# Mutating a minibinder against an Aha1-like domain

The target was an Actinomycetes protein containing an Activator of Hsp90 ATPase homologue 1/2-like C-terminal domain. Its binding site combined aromatic and aliphatic side chains with several acidic ones.

Target sequence: MPSTRVRRTLRAPRERVFRALTDPEAIATWRVPSGMAGAVHEYDARVGGRFRVSLTYDSPDRTGKSGAHTDTYHGYFAQIVPNERVVEVLEFETDDPTMRGEMTMSITLRNTDGGTALTAEHSGLPPGVDPVDNELGWNEALDRLALLVENP

Starting minibinder, 71 residues: MKKTKKKIKRTLKKVEGQPDMYDFVERQSYEFLKKKENGESDDDEDEKNLISLLHFFLAFGSFFRRRRRRQ

Structure prediction before any mutation:
């Protein structure tokens, strides 16, 4: 089963990084690229809690005209260790059989000198996913996370 | 510029079965390329924003498949 792993050192304490992993407003900020809008319908950040998140292609008009379409994923939190670890089991809402199935996303935080070492691991990737492309997308999301937590 | 045009084409190919994603990516790419052709682009910001969007759709675009039905 293919998996991807990316790492980032963040100049912020684990507590701030962890809050950004578990706060729905933060999720809608760093896990959504510019030009799209995130809608967090459910995000119960406790073990066994459920989540459902939609991504909408945003209008350039700034007035909030919805994008052309909305794409949604849902799942549950398999593990939460405060300030240390968040594990999500999720699936995309899709008609494509090559993209069906549960995936696991694991983020681990460790203290380092002056900040936090973050490791993100995404496993159970469907056969239609190129691992190199998946890593590129994670690195873009982690760039946004860094901006969020390093610029209080 | 040649790397960015290749990434645009690759991304469009990846999402070609999803017309709404395709149209969105194509429009964002066209606006960037037109702005660059006119000498109006800030290379470090506009290109970075487009590349970030392309990487998102390369990584996750096919995951968010939604059937489009016209009647």
């Amino acid at each position: 089963m293919p998996s991807t792993r990316v790492r980032r050192t963040l100049r912020a304490p684990r507590e701030r990084v962890f809050r950004a992993l578990t706060d729905p407003e933060a999720i809608a900020t760093w896990r959504v690229p510019s030009g799209m809008a995130g809608a967090v319908h459910e995000y119960d950040a406790r073990v066994g809690g459920r989540f459902r998140v939609s991504l909408t292609y945003d209008s350039p008009d700034r007035t909030g005209k919805s994008g052309a379409h909305t794409d949604t994923y849902h799942g549950y939190f398999a593990q939460i260790v405060p300030n240390e670890r968040v594990v999500e089991v999720l699936e995309f809402e899709t008609d494509d059989p090559t993209m069906r199935g549960e995936m696991t996303m694991s983020i681990t935080l460790r203290n380092t000198d002056g900040g936090t070492a973050l490791t993100a691991e995404h496993s159970g990737l469907p056969p239609g996913v190129d691992p190199v492309d998946n890593e590129l997308g994670w690195n873009e999301a982690l760039d946004r996370l860094a901006l969020l937590v390093e610029n209080p | 510029m040649k790397k960015t045009k290749k990434k645009i084409k690759r991304t469009l190919k990846k999402v070609e079965g999803q017309p709404d994603m395709y149209d969105f990516v194509e429009r964002q790419s066209y606006e960037f390329l037109k702005k660059k052709e006119n000498g109006e682009s800030d290379d470090d910001e506009d290109e970075k924003n487009l590349i970030s969007l392309l990487h998102f759709f390369l990584a996750f675009g096919s995951f968010f498949r939604r059937r489009r039905r016209r009647q």

The binder's third helix and the following loop made most of the initial contacts, with the first two helices supplying the rest. All structures and outcomes here were computed rather than measured, so experiments might tell a different story. Each variant was built on, and compared with, the current lead, meaning the best design so far. Residues belong to the binder unless assigned to the target.

## H55I and R66K

Predicted affinity increased with H55I and R66K, and this variant became the current lead. In helix 3, isoleucine kept histidine's contacts with target L136 and E140 but gave up the hydrogen bond to the latter, suggesting that nonpolar contact could suffice. Loop residue 66 only grazed the target before and after.

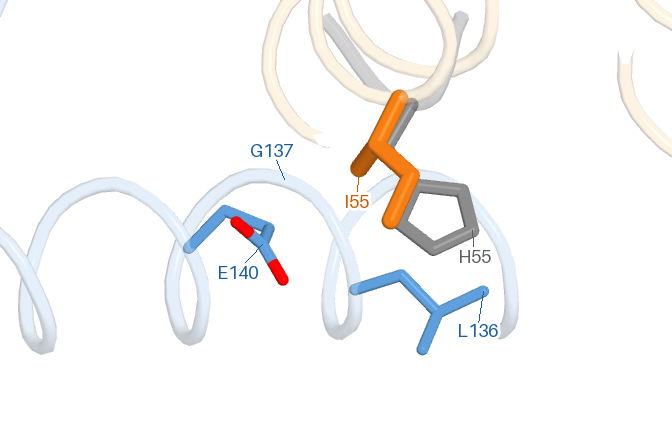
H55I beside target L136, G137 and E140, with the old side chain gray, the new one orange and target residues blue. These views use one predicted model apiece and draw its polar contacts as dashes; the text goes by what most predictions agree on, which may be fewer bonds.

## E26W, S52Y and R67H

The combination of E26W, S52Y and R67H was expected to be a much weaker binder and was dropped. It could not be placed reliably on the target. S52 had hydrogen-bonded to target R144, where a bulky tyrosine may not have fitted, although R67 had also contacted target D95.

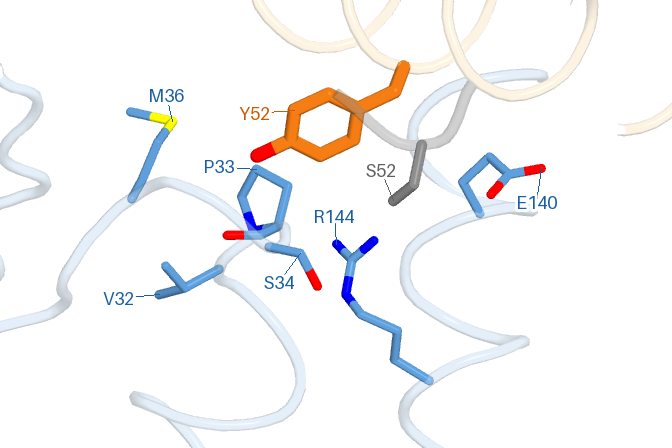
S52Y, overlaid on the earlier pose, near target P33, E140 and R144.

## I55H

The reversion I55H decreased predicted affinity, so isoleucine stayed. I55 had rested against target L136 and E140, whereas histidine left the binding mode uncertain. In this background, the more hydrophobic side chain apparently suited the patch better.

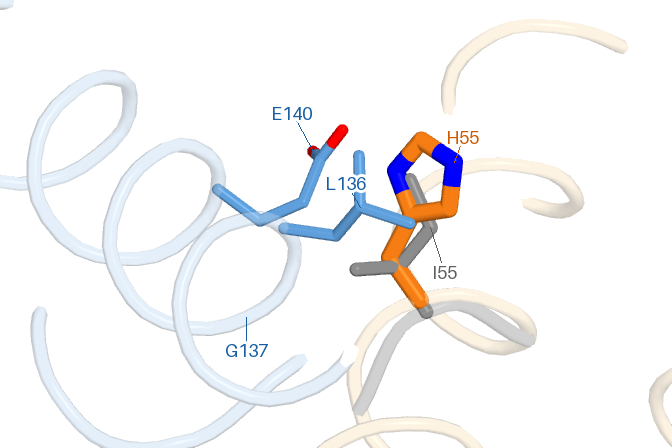
I55H beside target L136, G137 and E140.

## F24Q, F60H and Q71T

With F24Q, F60H and Q71T, predicted affinity decreased sharply, and the lead stood. No dependable complex emerged. F24 had covered target M36 and Y57, and F60 had met target G137 and W138, so polar replacements plausibly weakened two hydrophobic patches. Q71 had made no lasting contact.

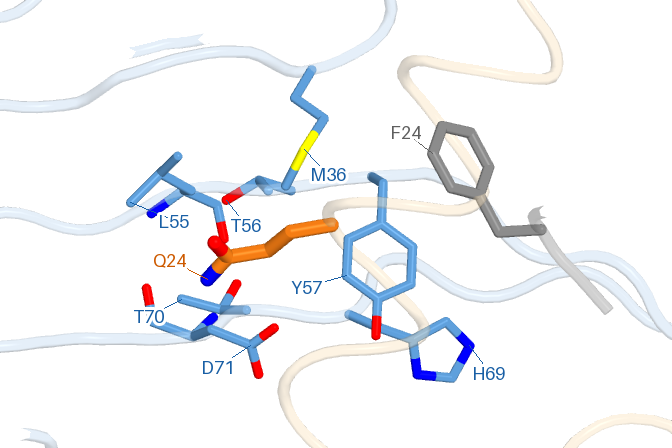
F24Q, overlaid on the earlier pose, near target M36, L55 and Y57.

## K7L and R27N

K7L with R27N was expected to give a stronger binder, and both were kept. In helix 2, the shorter asparagine settled against target P60, which arginine had only brushed, and F24 gained contact with target D58. Residue 7 stayed off the interface, though an indirect contribution was possible.

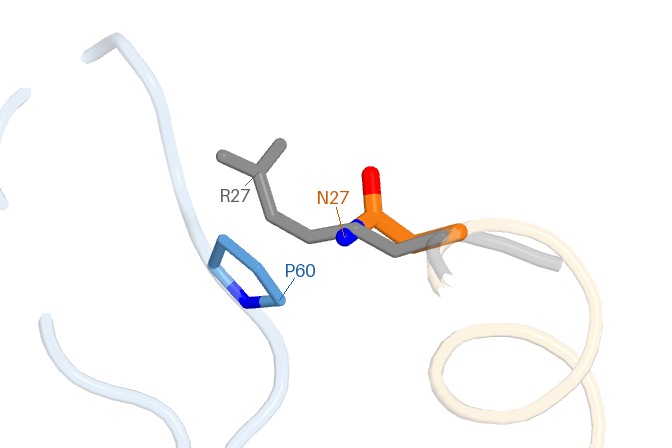
R27N next to target P60.

## M21A, N49D and S62P

Together, M21A, N49D and S62P increased predicted affinity and were carried forward. Proline made fuller contact with target M99 than serine had, perhaps because its nonpolar ring suited methionine. D49 stayed against target S34 without the former hydrogen bond, and residue 21 remained marginal. Elsewhere, F64 traded target T72 for Y57.

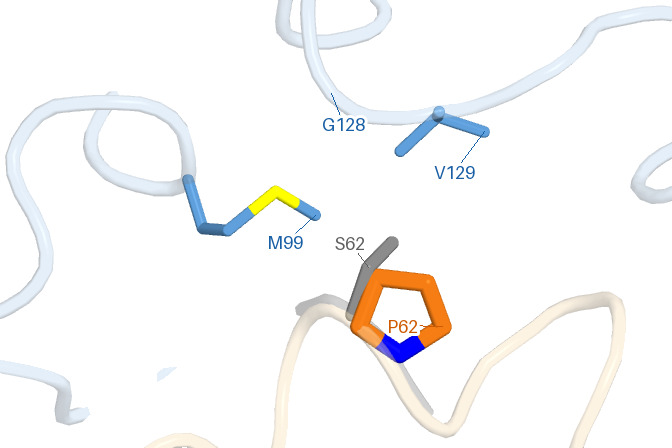
S62P near target M99, G128 and V129.

## E26Y, I55H and R65S

Predicted affinity increased with E26Y, I55H and R65S, giving a new lead. R65 had only skimmed the target, but S65 hydrogen-bonded to target D95 and, through its backbone, to target D71. H55 recovered its hydrogen bond to target E140, while Y26 grazed target R62. Because I55H alone had been unfavorable, its companions or the changed background probably made the difference.

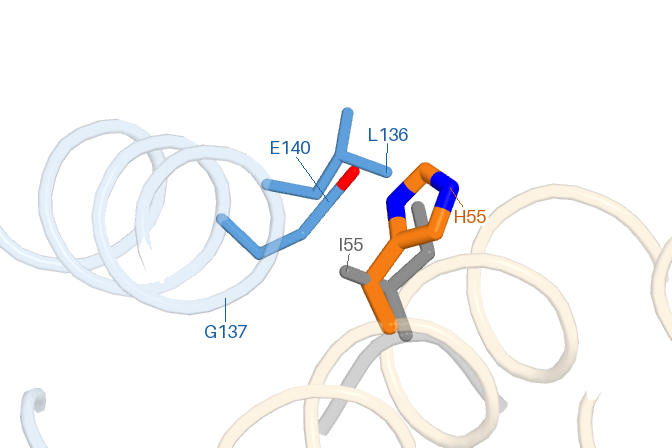
I55H with target L136, G137 and E140.

## F24S

F24S alone caused a large decrease in predicted affinity and was discarded. The phenyl ring had spanned target M36, Y57 and S59. Serine retained target Y57 and hydrogen-bonded to the backbone of target D58, but lost the methionine contact. The new polar bond seemingly could not replace the buried nonpolar surface.

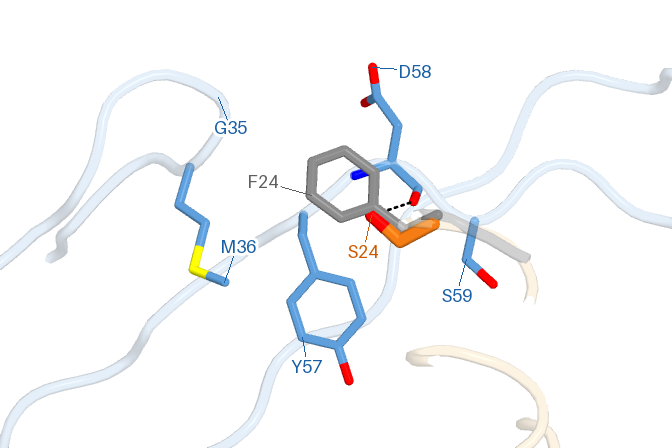
F24S among target M36, Y57, D58 and S59.

## A21E, D23A and F63S

A much weaker binder was expected from A21E, D23A and F63S, and none was retained. The variant's placement was unresolved. F63 had occupied a pocket formed by target F92, M99, M103, P126 and V129, which serine could hardly fill. Putting a charge at position 21, beside target Y57, may also have hurt.

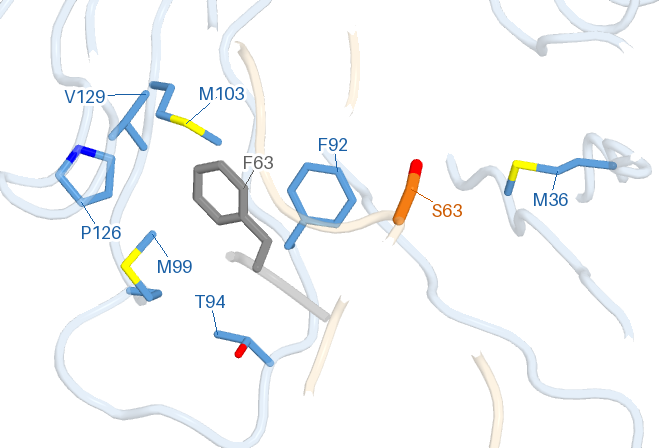
F63S, overlaid on the earlier pose, with target F92, M99, M103, P126 and V129.

## D23F, F63L and R67M

Predicted affinity decreased greatly with D23F, F63L and R67M, leaving the lead unchanged. The new contacts could not be assigned reliably. D23 and R67 had been peripheral, which suggested that leucine, although hydrophobic, lacked the size or flat shape needed at position 63.

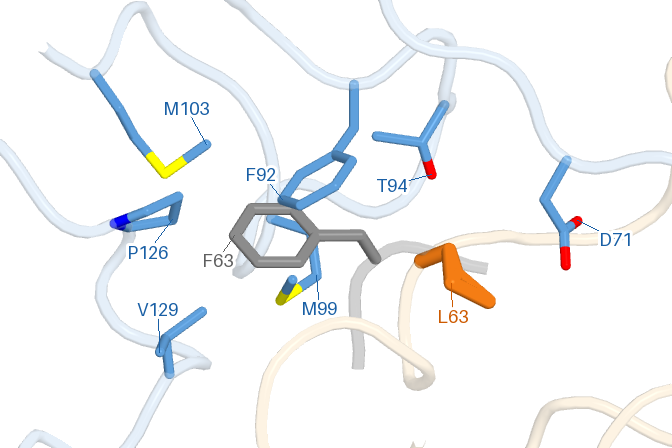
F63L with target F92, M99, M103, P126 and V129.

## D20G, N27R and K66R

D20G, N27R and K66R brought a steep decrease in predicted affinity and were set aside. No clear binding mode remained. D20 had hydrogen-bonded to target H69, and K66 had formed a salt bridge with target D96. Glycine removed the aspartate side chain and may have loosened helix 2, while arginine at 66 kept the charge but changed its geometry.

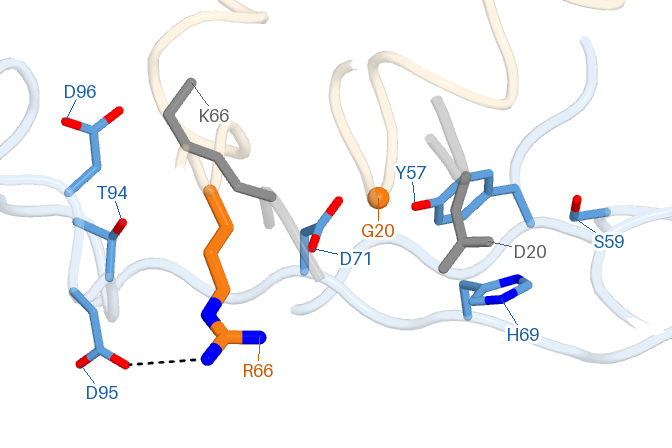
D20G and K66R with target H69, D95 and D96.

## D43T

The D43T variant was expected to be a stronger binder and became the current lead. Neither side chain at this helix 3 position made steady contact with the target, so direct interactions did not explain the gain. Elsewhere, N27 regained target P60 and S52 hydrogen-bonded to target E140, while F57 lost target Y57.

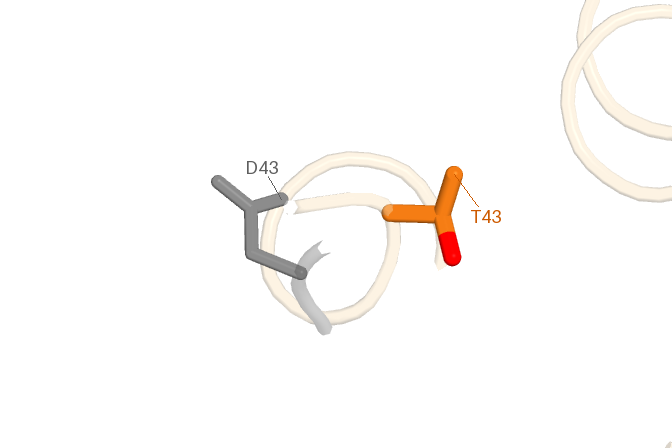
D43T, with no target residue close enough to draw.

## D23W and S52N

Pairing D23W with S52N strongly decreased predicted affinity, so neither was kept. Serine had hydrogen-bonded to target E140 and R144, whereas asparagine touched both but bonded only to the glutamate. Tryptophan lay against target S59, D61 and R62, while nearby F24 and N27 lost contacts. Either disturbance could have outweighed the added surface.

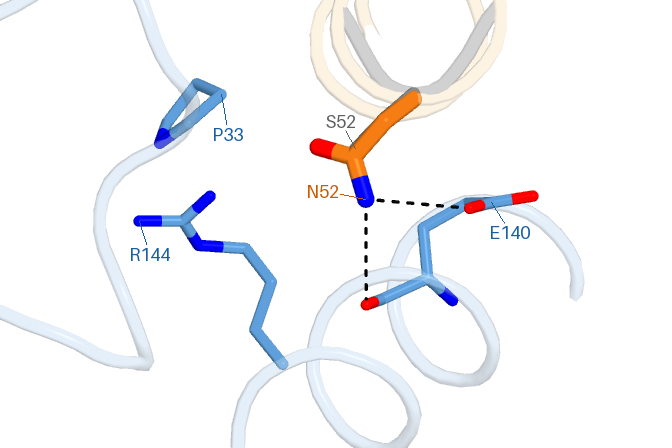
S52N near target P33, E140 and R144.

## F63W and F64R

The variant carrying F63W and F64R was expected to be a far weaker binder and was rejected. Tryptophan lay along target D71, T72, Y73 and F92, leaving most of the hydrophobic pocket, perhaps because it was too large. Arginine made only glancing contacts, whereas F64 had nestled against target L55, Y57, D71 and F92.

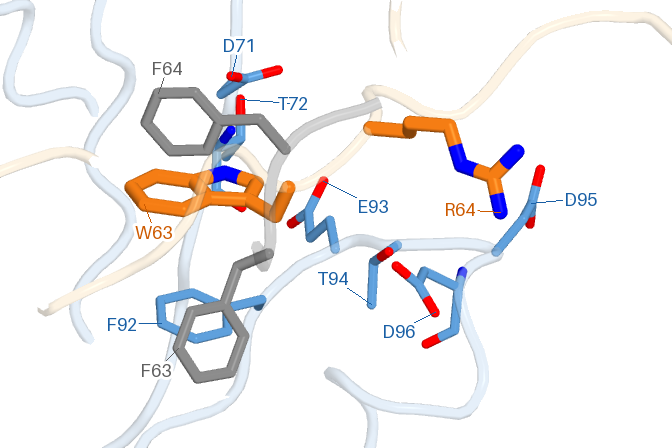
F63W and F64R with target D71, T72, F92, T94 and D96.

## K14V, H55N and F63Y

Predicted affinity decreased with K14V, H55N and F63Y, and the lead held. Tyrosine preserved the pocket contacts of F63. However, valine removed a salt bridge to target D133, and asparagine lost the hydrogen bond to target E140. The missing charge pair or a buried tyrosine hydroxyl could have contributed.

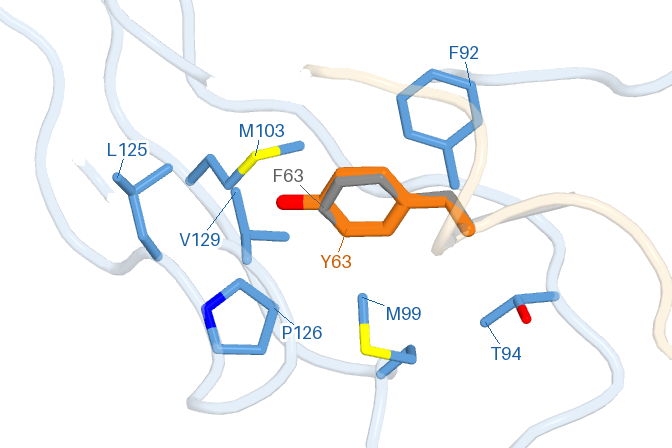
F63Y among target F92, M99, M103, P126 and V129.

## F60L and K66R

F60L and K66R decreased predicted affinity substantially and were not adopted. The modelled complex became uncertain. F60 had contacted target F92 and W138, aromatic partners that leucine may have matched poorly. K66R had also appeared in an earlier large decline, so disturbed pairing with target D96 was another candidate.

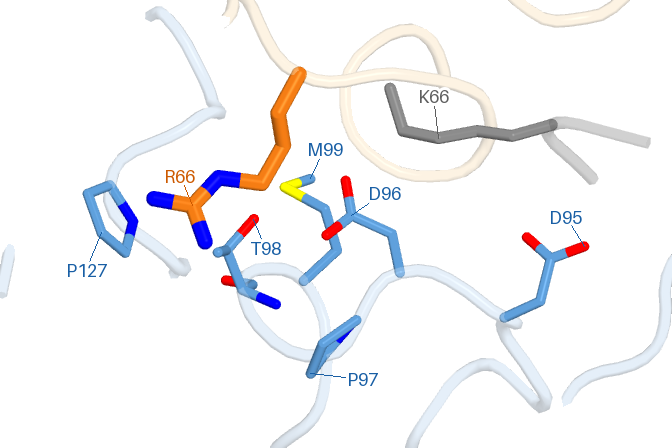
K66R, overlaid on the earlier pose, near target D95 and D96.

## H55R and F64L

With H55R and F64L, the design was expected to be a much weaker binder and went no further. Its orientation on the target was unclear. Leucine may have underfilled the space among target L55, Y57 and F92. Arginine complemented target E140 in charge but may have been too long to replace histidine.

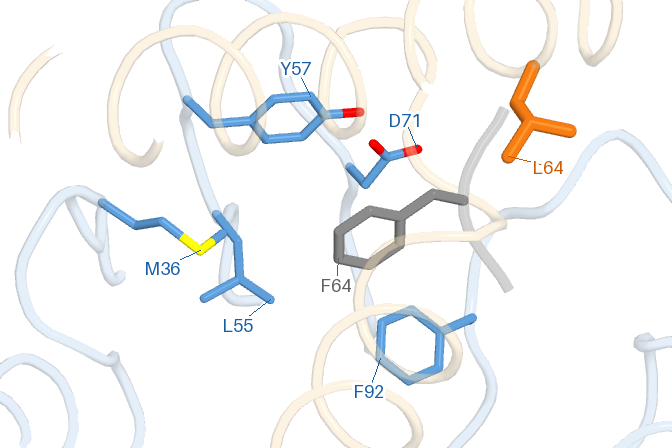
F64L, overlaid on the earlier pose, with target L55, Y57, D71 and F92.

## D49Y, I51N and F60D

D49Y, I51N and F60D produced a large decrease in predicted affinity and were dropped. There was no trustworthy arrangement to inspect. Burying aspartate where F60 had met target F92 and W138 was probably costly. D49Y also added bulk beside target S34, and I51N may have destabilized helix 3.

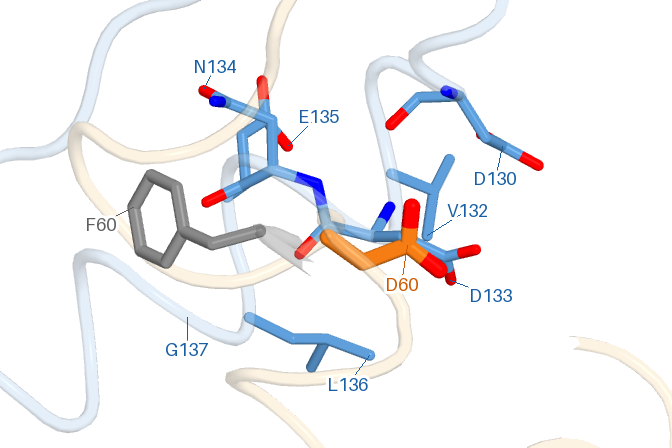
F60D, overlaid on the earlier pose, near target D133, N134 and G137.

## D23Q and A59R

After D23Q and A59R, predicted affinity decreased sharply, and the lead was retained. The variant found no well-defined position. A59 had sat against target N134, probably with too little room for arginine, whereas D23 had only skirted target S59 and P60.

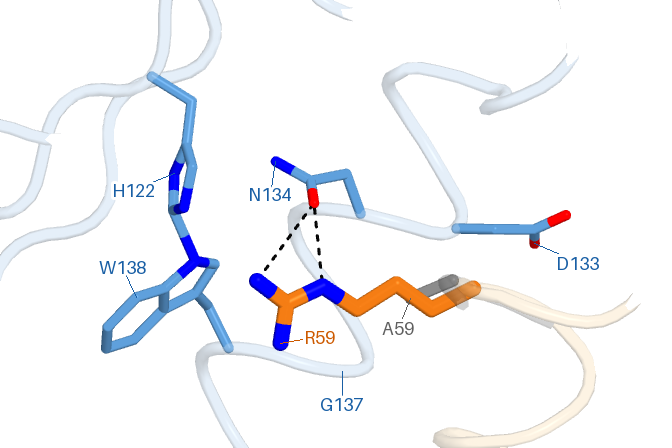
A59R near target D133, N134, G137 and W138.

## The final design

The best design was the lead established by D43T, which had a confidently predicted interface and was expected to be a much stronger binder than the start. It carried K7L, M21A, E26Y, R27N, D43T, N49D, S62P, R65S and R66K.

Final sequence: MKKTKKLIKRTLKKVEGQPDAYDFVYNQSYEFLKKKENGESDTDEDEKDLISLLHFFLAFGPFFSKRRRRQ

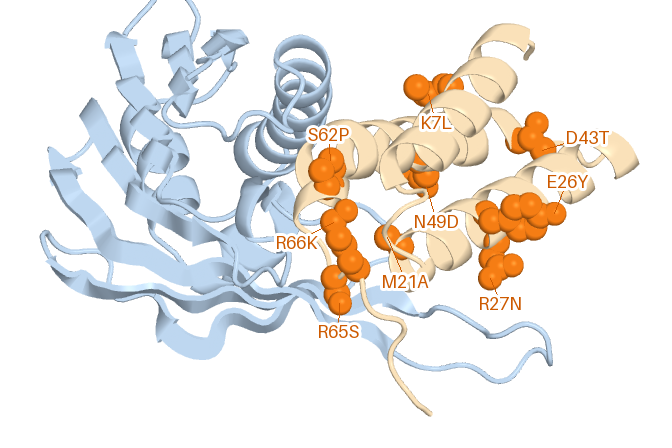
The final complex, with the target pale blue, the binder pale orange and side chains that differ from the start as orange spheres.

## What this target wanted from a binder

The predictions favored a core of phenylalanines: F24 against target M36 and Y57, F60 against target F92 and W138, F63 in the pocket around target M99 and M103, and F64 beside target L55 and Y57. Of these, only F24 was mutated alone, so the case for the others rested on combined mutations.

Around that core, the favored designs met the target's acidic residues with positive charges and hydrogen bonds. R10 and K14 paired with target D133, K66 with target D96, and S65 with target D95, while a small S52 bridged target E140 and R144. Leads carried isoleucine or histidine at position 55, and always alanine at 59.

The predictions argued against shrinking, enlarging or charging the core phenylalanines, adding bulk at 52 or 59, and, more tentatively, returning arginine to 66.